User: The target is S-adenosylmethionine decarboxylase or arginine decarboxylase, from Bacillales.

Target sequence: MYKRILHDGKLCYGKHAMFHLVNCNEHILSIEAVQTFITALVQEIKMVAFGGCQCFRFGEGDEIGLSGVQLIYTSSITIHTNDLHREGYLDVFSCKDFSEDQVTDSINKFFLPERVECQTIFRE

Starting minibinder: GKKSPKEEAKEKLAAFEAAGKPSSPKSMDPYILLFFISKTLGVPSQERQEVLQQFAEGKLTLKEAANKLIASQ

Predicted starting complex, target first:
């Protein structure tokens, strides 16, 4: 079945959770740390990676940061960070359900942010 | 004396095991350990990612993954 996520009585294609990581530790500045985190997160939320996690530093001035991408068989995980502010924007989009609380717990454990904010949208 | 990177990495693994932390690839804890071991040893990115993937897939236990990183240096 193409649309498998039930939300408020309606079958949706996917769940898109958007996380804002505020004032992280130094791991948010490290390509290696971000790649390690994403690899672990895929397993922790019971997804299956498709290919490797790509992560690059680029941007100009106060926009310099990391962009990481991990395809999963049920869609993708992305992260975009800012070096100056130690902030991150993590997207988990999947046609298979997952726990936002579990993702938040993992973020807190690995990056130790001052706070994490989450918004979830269900994609019809 | 001064501890070598390999001695420091072995100590991190031993402390992790003594603390009784979860060693399953379904938990974040072992990845934090493997990250710090890799950083301590200066393991190249490609080699680190290969070992992490093998651990994530259950092809290596945590101890095997840590020892593989340690032996690579």
């Amino acid at each position: 079945m193409y649309k498998r996520i039930l939300h408020d009585g309606k079958l949706c294609y996917g769940k898109h959770a958007m996380f804002h990581l505020v004032n992280c530790n130094e791991h948010i500045l490290s390509i290696e740390a971000v790649q390690t985190f994403i690899t672990a997160l895929v397993q922790e939320i019971k997804m299956v990676a498709f290919g490797g996690c790509q992560c690059f530093r680029f941007g100009e001035g106060d926009e310099i940061g990391l962009s990481g991408v991990q395809l999963i068989y049920t869609s993708s995980i992305t992260i975009h960070t800012n070096d100056l502010h130690r902030e991150g924007y993590l997207d988990v989009f999947s046609c298979k359900d997952f726990s936002e609380d579990q993702v938040t717990d993992s973020i807190n454990k690995f990056f130790l942010p001052e706070r994490v904010e989450c918004q979830t949208i269900f994609r019809e | 004396g001064k501890k070598s990177p390999k001695e420091e990495a072995k100590e991190k693994l031993a402390a992790f095991e003594a603390a009784g932390k979860p060693s399953s690839p379904k938990s974040m804890d072992p990845y934090i350990l493997l990250f710090f071991i890799s950083k301590t040893l200066g393991v190249p990115s490609q080699e680190r990612q290969e070992v992490l993937q093998q651990f994530a897939e259950g092809k290596l236990t945590l101890k095997e993954a840590a020892n593989k990183l340690i032996a690579s240096q």

Expert: All structures and effects on binding described here are computed predictions, not laboratory measurements.

User: The starting design is the first reference. Its Y31, in helix 2, rests against the target's A40. True or false: Y31E is predicted to strengthen binding.

Expert: False; predicted binding gets much weaker, and the binder no longer has a reliable placement. Glutamate probably suits this spot poorly because it replaces a broad aromatic ring with a charge beside a nonpolar methyl group.

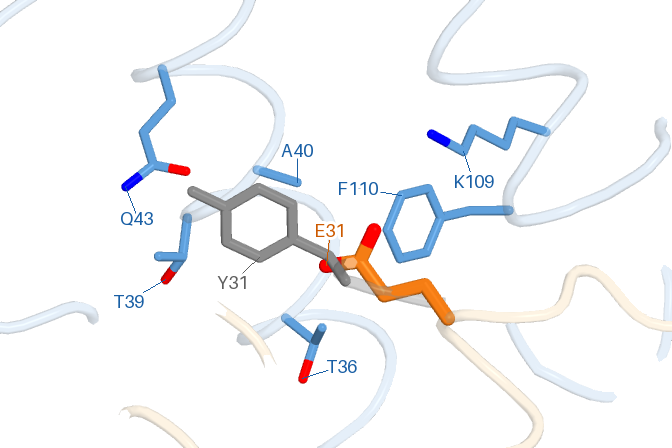
Y31E is shown with the old side chain in gray, the new one in orange and target residues, including T36, A40 and F110, in blue. These views use one predicted model apiece and draw its polar contacts as dashes; the text goes by what most predictions agree on, which may be fewer bonds.

User: The binder's K26, in a loop, touches the target's Q43. How would K26D change the modelled interaction?

Expert: It would weaken it greatly, leaving the predicted binding arrangement uncertain. Aspartate is shorter than lysine and opposite in charge, but this trial cannot show whether either difference is the cause.

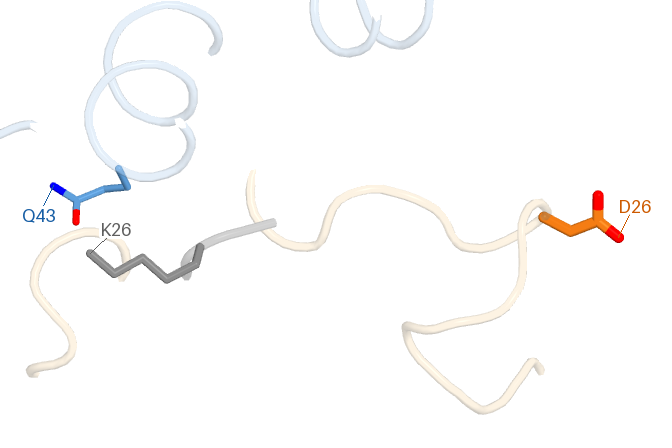
K26D is overlaid on the reference pose beside target Q43.

User: F35, in the binder's helix 2, contacts the target's H27, E32, A33 and T36. What does F35I do to predicted affinity?

Expert: It lowers it sharply, and no dependable complex is predicted. Isoleucine is still hydrophobic, which suggests that this patch needs the reach and flat face of the phenylalanine ring.

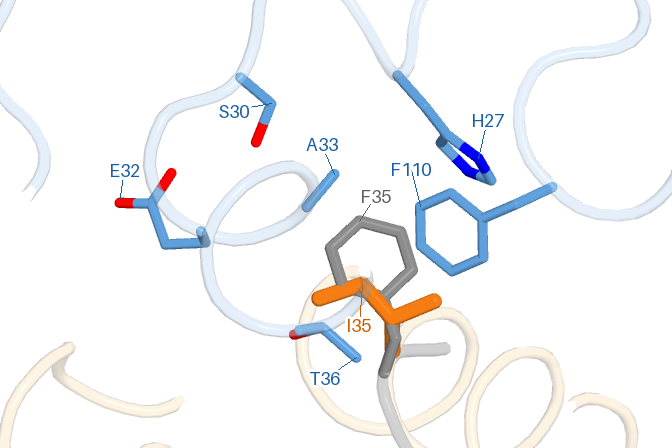
F35I appears with target residues including H27, E32, A33 and T36.

User: Back at the binder's loop, where K26 lies against target Q43, does K26R weaken predicted binding?

Expert: Yes, it does, by a wide margin, and the binder's modelled position becomes unclear. Arginine keeps the positive charge, so charge alone seems insufficient. The contact with Q43 doesn't explain so large an effect.

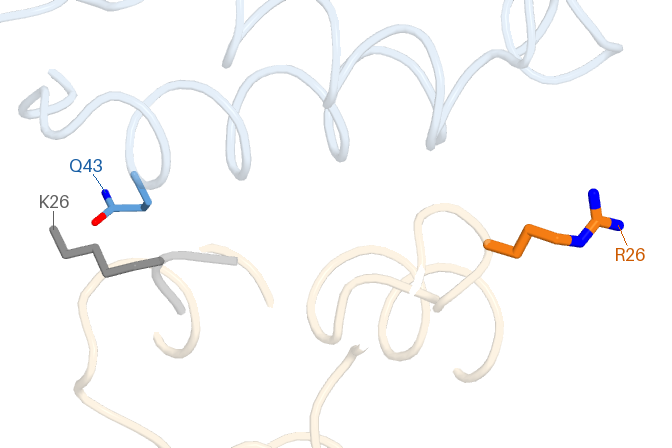
K26R is superimposed on the reference pose, with target Q43 drawn.

User: The binder's F36, in helix 2, leans on the target's H27. True or false: F36L strengthens binding in the prediction.

Expert: False; computed binding is far weaker, with no trustworthy arrangement from which to read new contacts. An aromatic ring can lie against histidine in a way that a branched leucine may not reproduce.

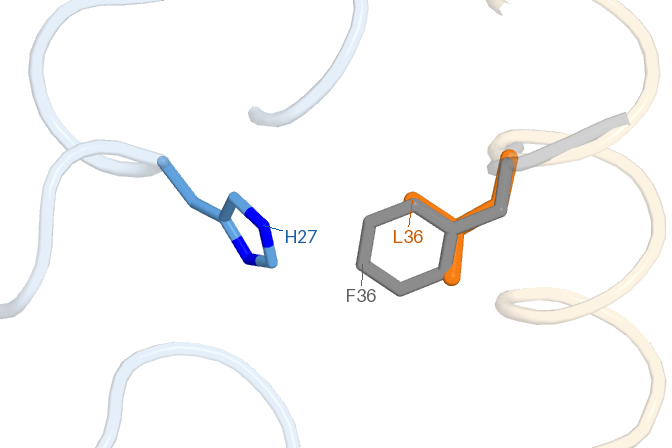
F36L is laid onto the reference pose next to target H27.

User: D29, also in the binder's helix 2, forms a salt bridge with the target's K109. How would D29Y change the predicted interaction?

Expert: It would be expected to weaken it severely, and the binder finds no settled position. Tyrosine is neutral and much larger, so the likely cost is the lost charge pairing, perhaps along with crowding.

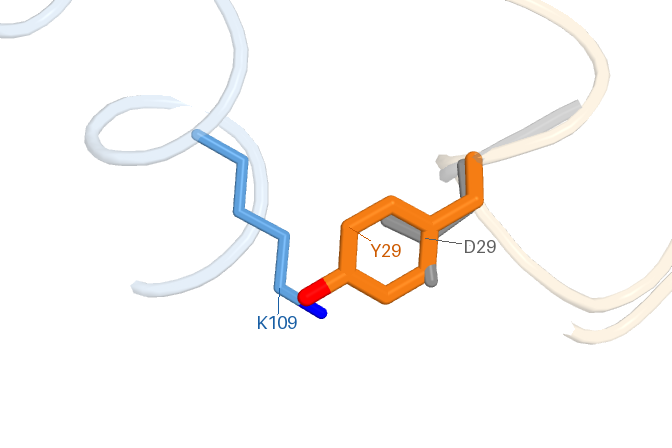
D29Y is shown beside target K109.

User: The binder's M28, in helix 2, nestles among the target's F37, A40, K109 and F110. What does M28N do to computed affinity?

Expert: It lowers it steeply, and the predicted complex becomes unreliable. Methionine's flexible, nonpolar chain plausibly fits this largely hydrophobic pocket in a way that short, polar asparagine cannot.

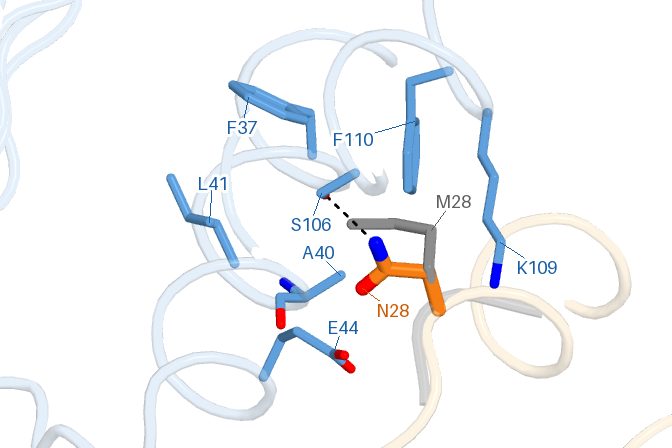
M28N is shown among target residues including F37, A40, K109 and F110.

User: Q49, in the binder's helix 3, only grazes the target's Q35 and C53. Does Q49L weaken predicted binding?

Expert: No, it strengthens it in the prediction, so Q49L is carried forward in a new reference. L49 settles against target Q35, and binder L52 gains contact with target T39. Meanwhile, binder F35 loses contact with target T36, and binder K39 loses its salt bridge to target E26. Leucine may cover the nonpolar stretch of Q35 better, seating helix 3 well enough to outweigh those losses.

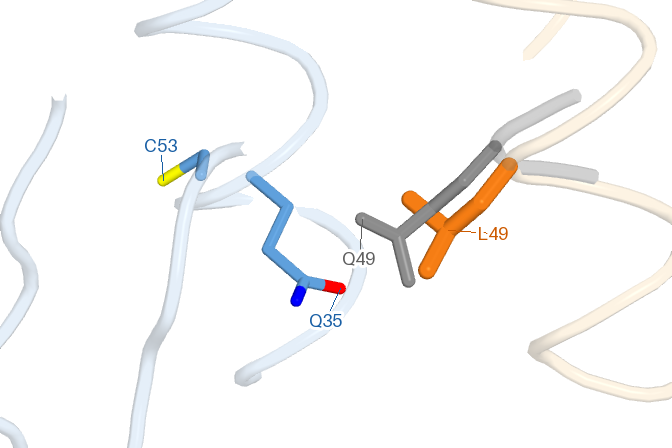
Q49L appears with target Q35 and C53.

User: In this reference, the binder's loop residue K26 both touches and hydrogen-bonds to target Q43. True or false: K26Y improves modelled binding.

Expert: False; modelled binding falls a long way, and no clear docking emerges. Acidic, basic and aromatic replacements have now all fared badly, suggesting something particular to lysine, though the contacts don't reveal what.

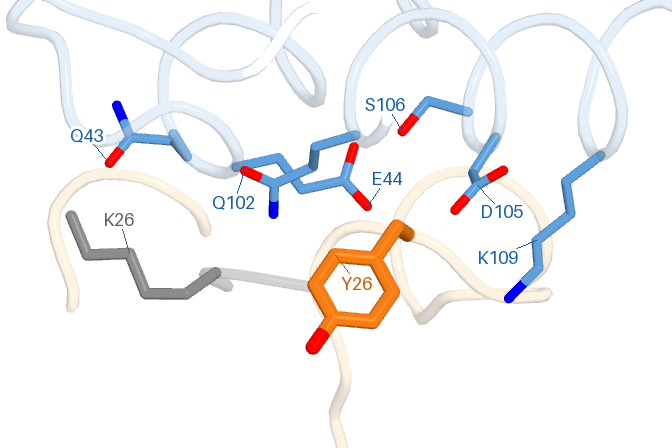
K26Y is overlaid on the reference pose near target residues including Q43, E44 and K109.

User: The binder's Y31 still meets target A40 from helix 2. How would Y31V change the computed interaction?

Expert: It would weaken it drastically, with no convincing placement predicted. Valine adds no charge, so the problem it shares with glutamate is probably the loss of tyrosine's large side chain.

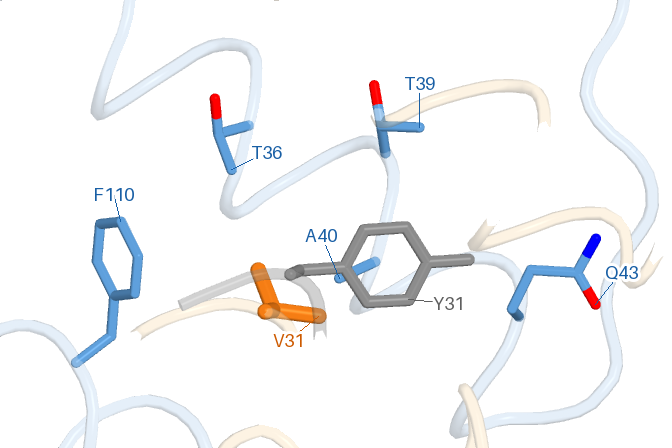
Y31V is shown with target residues including T36, T39 and A40.

User: A56, in the binder's helix 3, sits against the target's Q43. What does A56K do to predicted affinity?

Expert: It lowers it greatly, and the modelled orientation is left in doubt. Alanine lets a helix approach its partner closely, and there may be no room for a long, charged lysine.

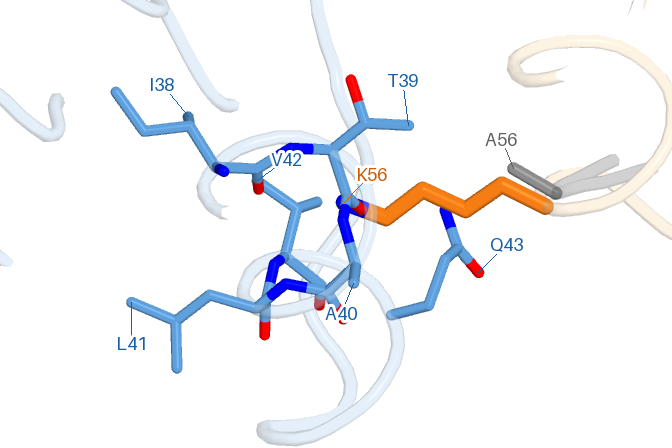
A56K is superimposed on the reference pose near target residues including T39, V42 and Q43.

User: The binder's R48, in helix 3, contacts target E32 and hydrogen-bonds to target Q35. Does R48Y weaken modelled binding?

Expert: No, modelled binding becomes much stronger, and the reference now carries R48Y along with Q49L. Y48 trades the old contacts for a hydrogen bond to target T36. Binder S45 now lies against target E32, and binder D29 adds close packing with target K109. The rigid ring may hold its hydroxyl where threonine can meet it, while letting the surrounding surfaces fit more closely.

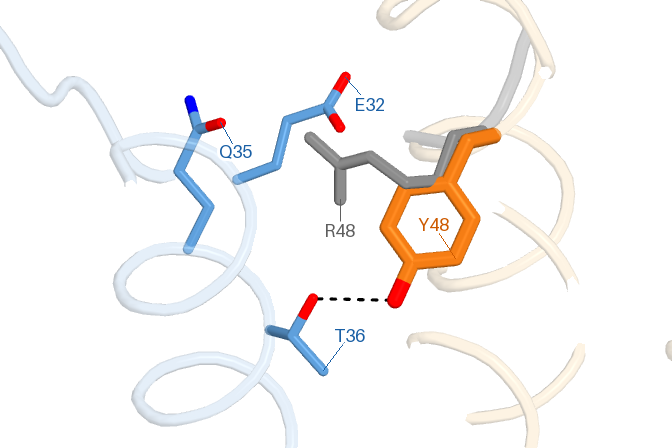
R48Y appears with target E32, Q35 and T36.

User: In the updated reference, binder Y31 in helix 2 keeps its contact with target A40. True or false: Y31H is expected to strengthen binding.

Expert: False; predicted binding gets much weaker. H31 still touches target A40, and binder D29 gains contact with target F110. However, binder K26 loses its hydrogen bond and packing with target Q43, and binder M28 parts from target F37. A smaller, more polar ring apparently cannot support the neighboring side chains as tyrosine does.

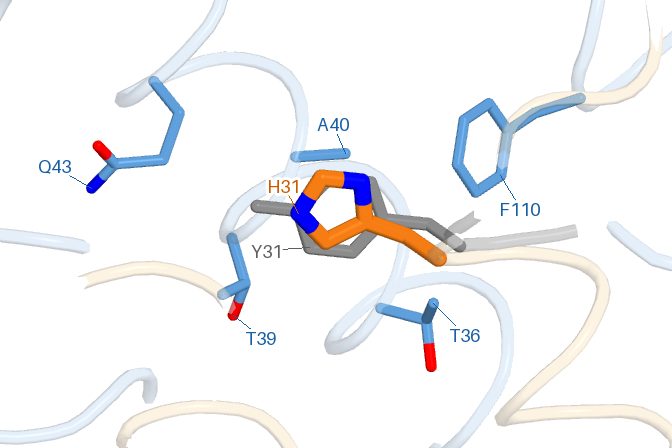
Y31H is shown with target residues including A40, Q43 and F110.

User: P30, in the binder's helix 2, makes no consistent contact with the target. How would P30A change the predicted interaction?

Expert: It likely wouldn't change it; computed binding is about the same, so the substitution is not kept. A30 also has no lasting target contact, which may explain the tolerance. Binder K26 loses its hydrogen bond and packing with target Q43 here too, so those contacts alone seem unable to account for the sensitivity of position 26.

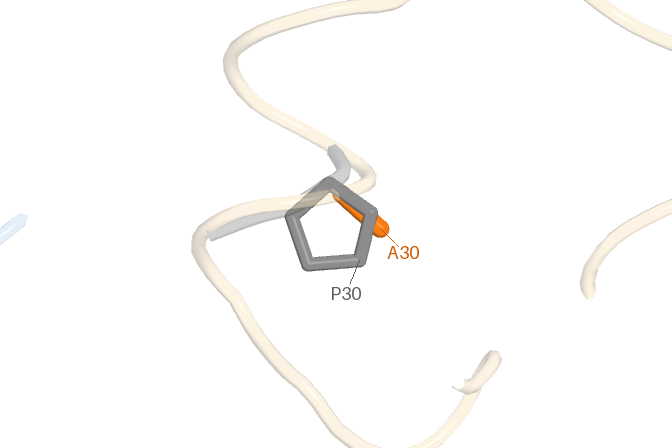
P30A is shown with no target residue near enough to be drawn.

User: In helix 2, binder M28 now touches target F37, A40, E44, K109 and F110, with a backbone hydrogen bond to E44. What does M28F do to expected affinity?

Expert: It lowers it sharply, and the prediction yields no secure fit. Since both asparagine and phenylalanine do poorly, the pocket probably selects for methionine's slender, flexible shape as well as its nonpolar character.

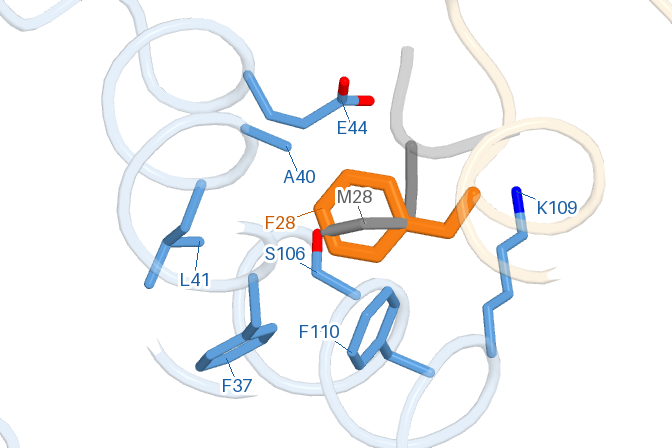
M28F appears among target residues including F37, A40, E44 and F110.

User: The binder's F35, in helix 2, now lies against target H27, E32 and A33. Does F35N weaken predicted binding?

Expert: Yes, predicted binding is far weaker, and the binder cannot be placed with confidence. Asparagine could in principle hydrogen-bond to the polar residues here but, like isoleucine, it probably covers too little of the surface that the ring spans.

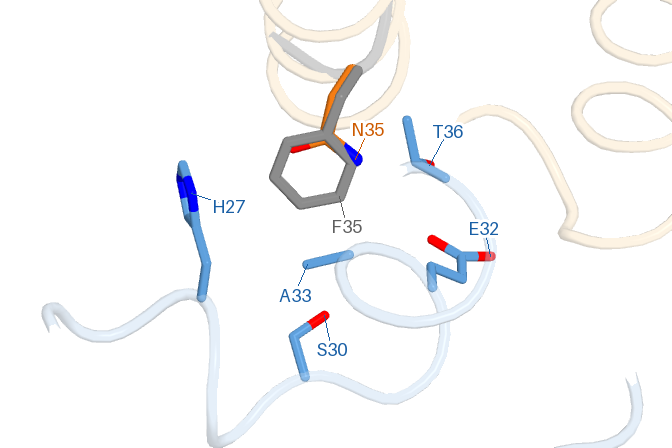
F35N is laid onto the reference pose near target residues including H27, E32 and A33.

User: Which design comes out best overall?

Expert: The one combining R48Y and Q49L, which is predicted to bind far better than the starting design and has a confidently modelled interface.

Its sequence: GKKSPKEEAKEKLAAFEAAGKPSSPKSMDPYILLFFISKTLGVPSQEYLEVLQQFAEGKLTLKEAANKLIASQ

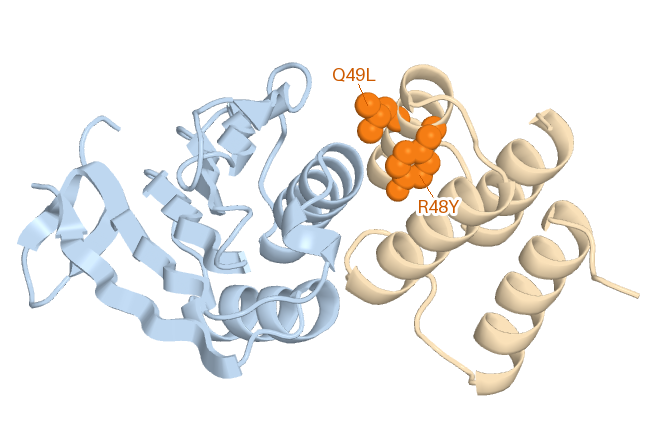
The whole final complex is shown with the target in pale blue, the binder in pale orange and the side chains changed by R48Y and Q49L as orange spheres.

User: What does this target want from a binder?

Expert: The predictions favor a closely fitted, mostly nonpolar face on two helices. On binder helix 2, they favor flexible M28 in the pocket around target F37, A40 and F110, and acidic D29 paired with target K109. They also favor large aromatic rings: Y31 over target A40, F35 across target H27, E32 and A33, and F36 against target H27. Binder I32 touches target K109 and F110, though no substitution tests it.

The predicted gains come from binder helix 3, with tyrosine at 48 hydrogen-bonding to target T36 and leucine at 49 against target Q35. Binder L52, also untested, covers target T36 and T39, while small A56 fits beside target Q43. In the binder's loop, lysine is preferred at 26 for reasons that remain unclear.

The predictions argue against shrinking the aromatic side chains of helix 2, swapping M28 for a short polar group or a rigid ring, replacing D29 with a bulky neutral residue, or putting a long, charged one at 56. Even substitutions that preserve charge or hydrophobicity can be costly, so shape appears to matter as much as chemical class.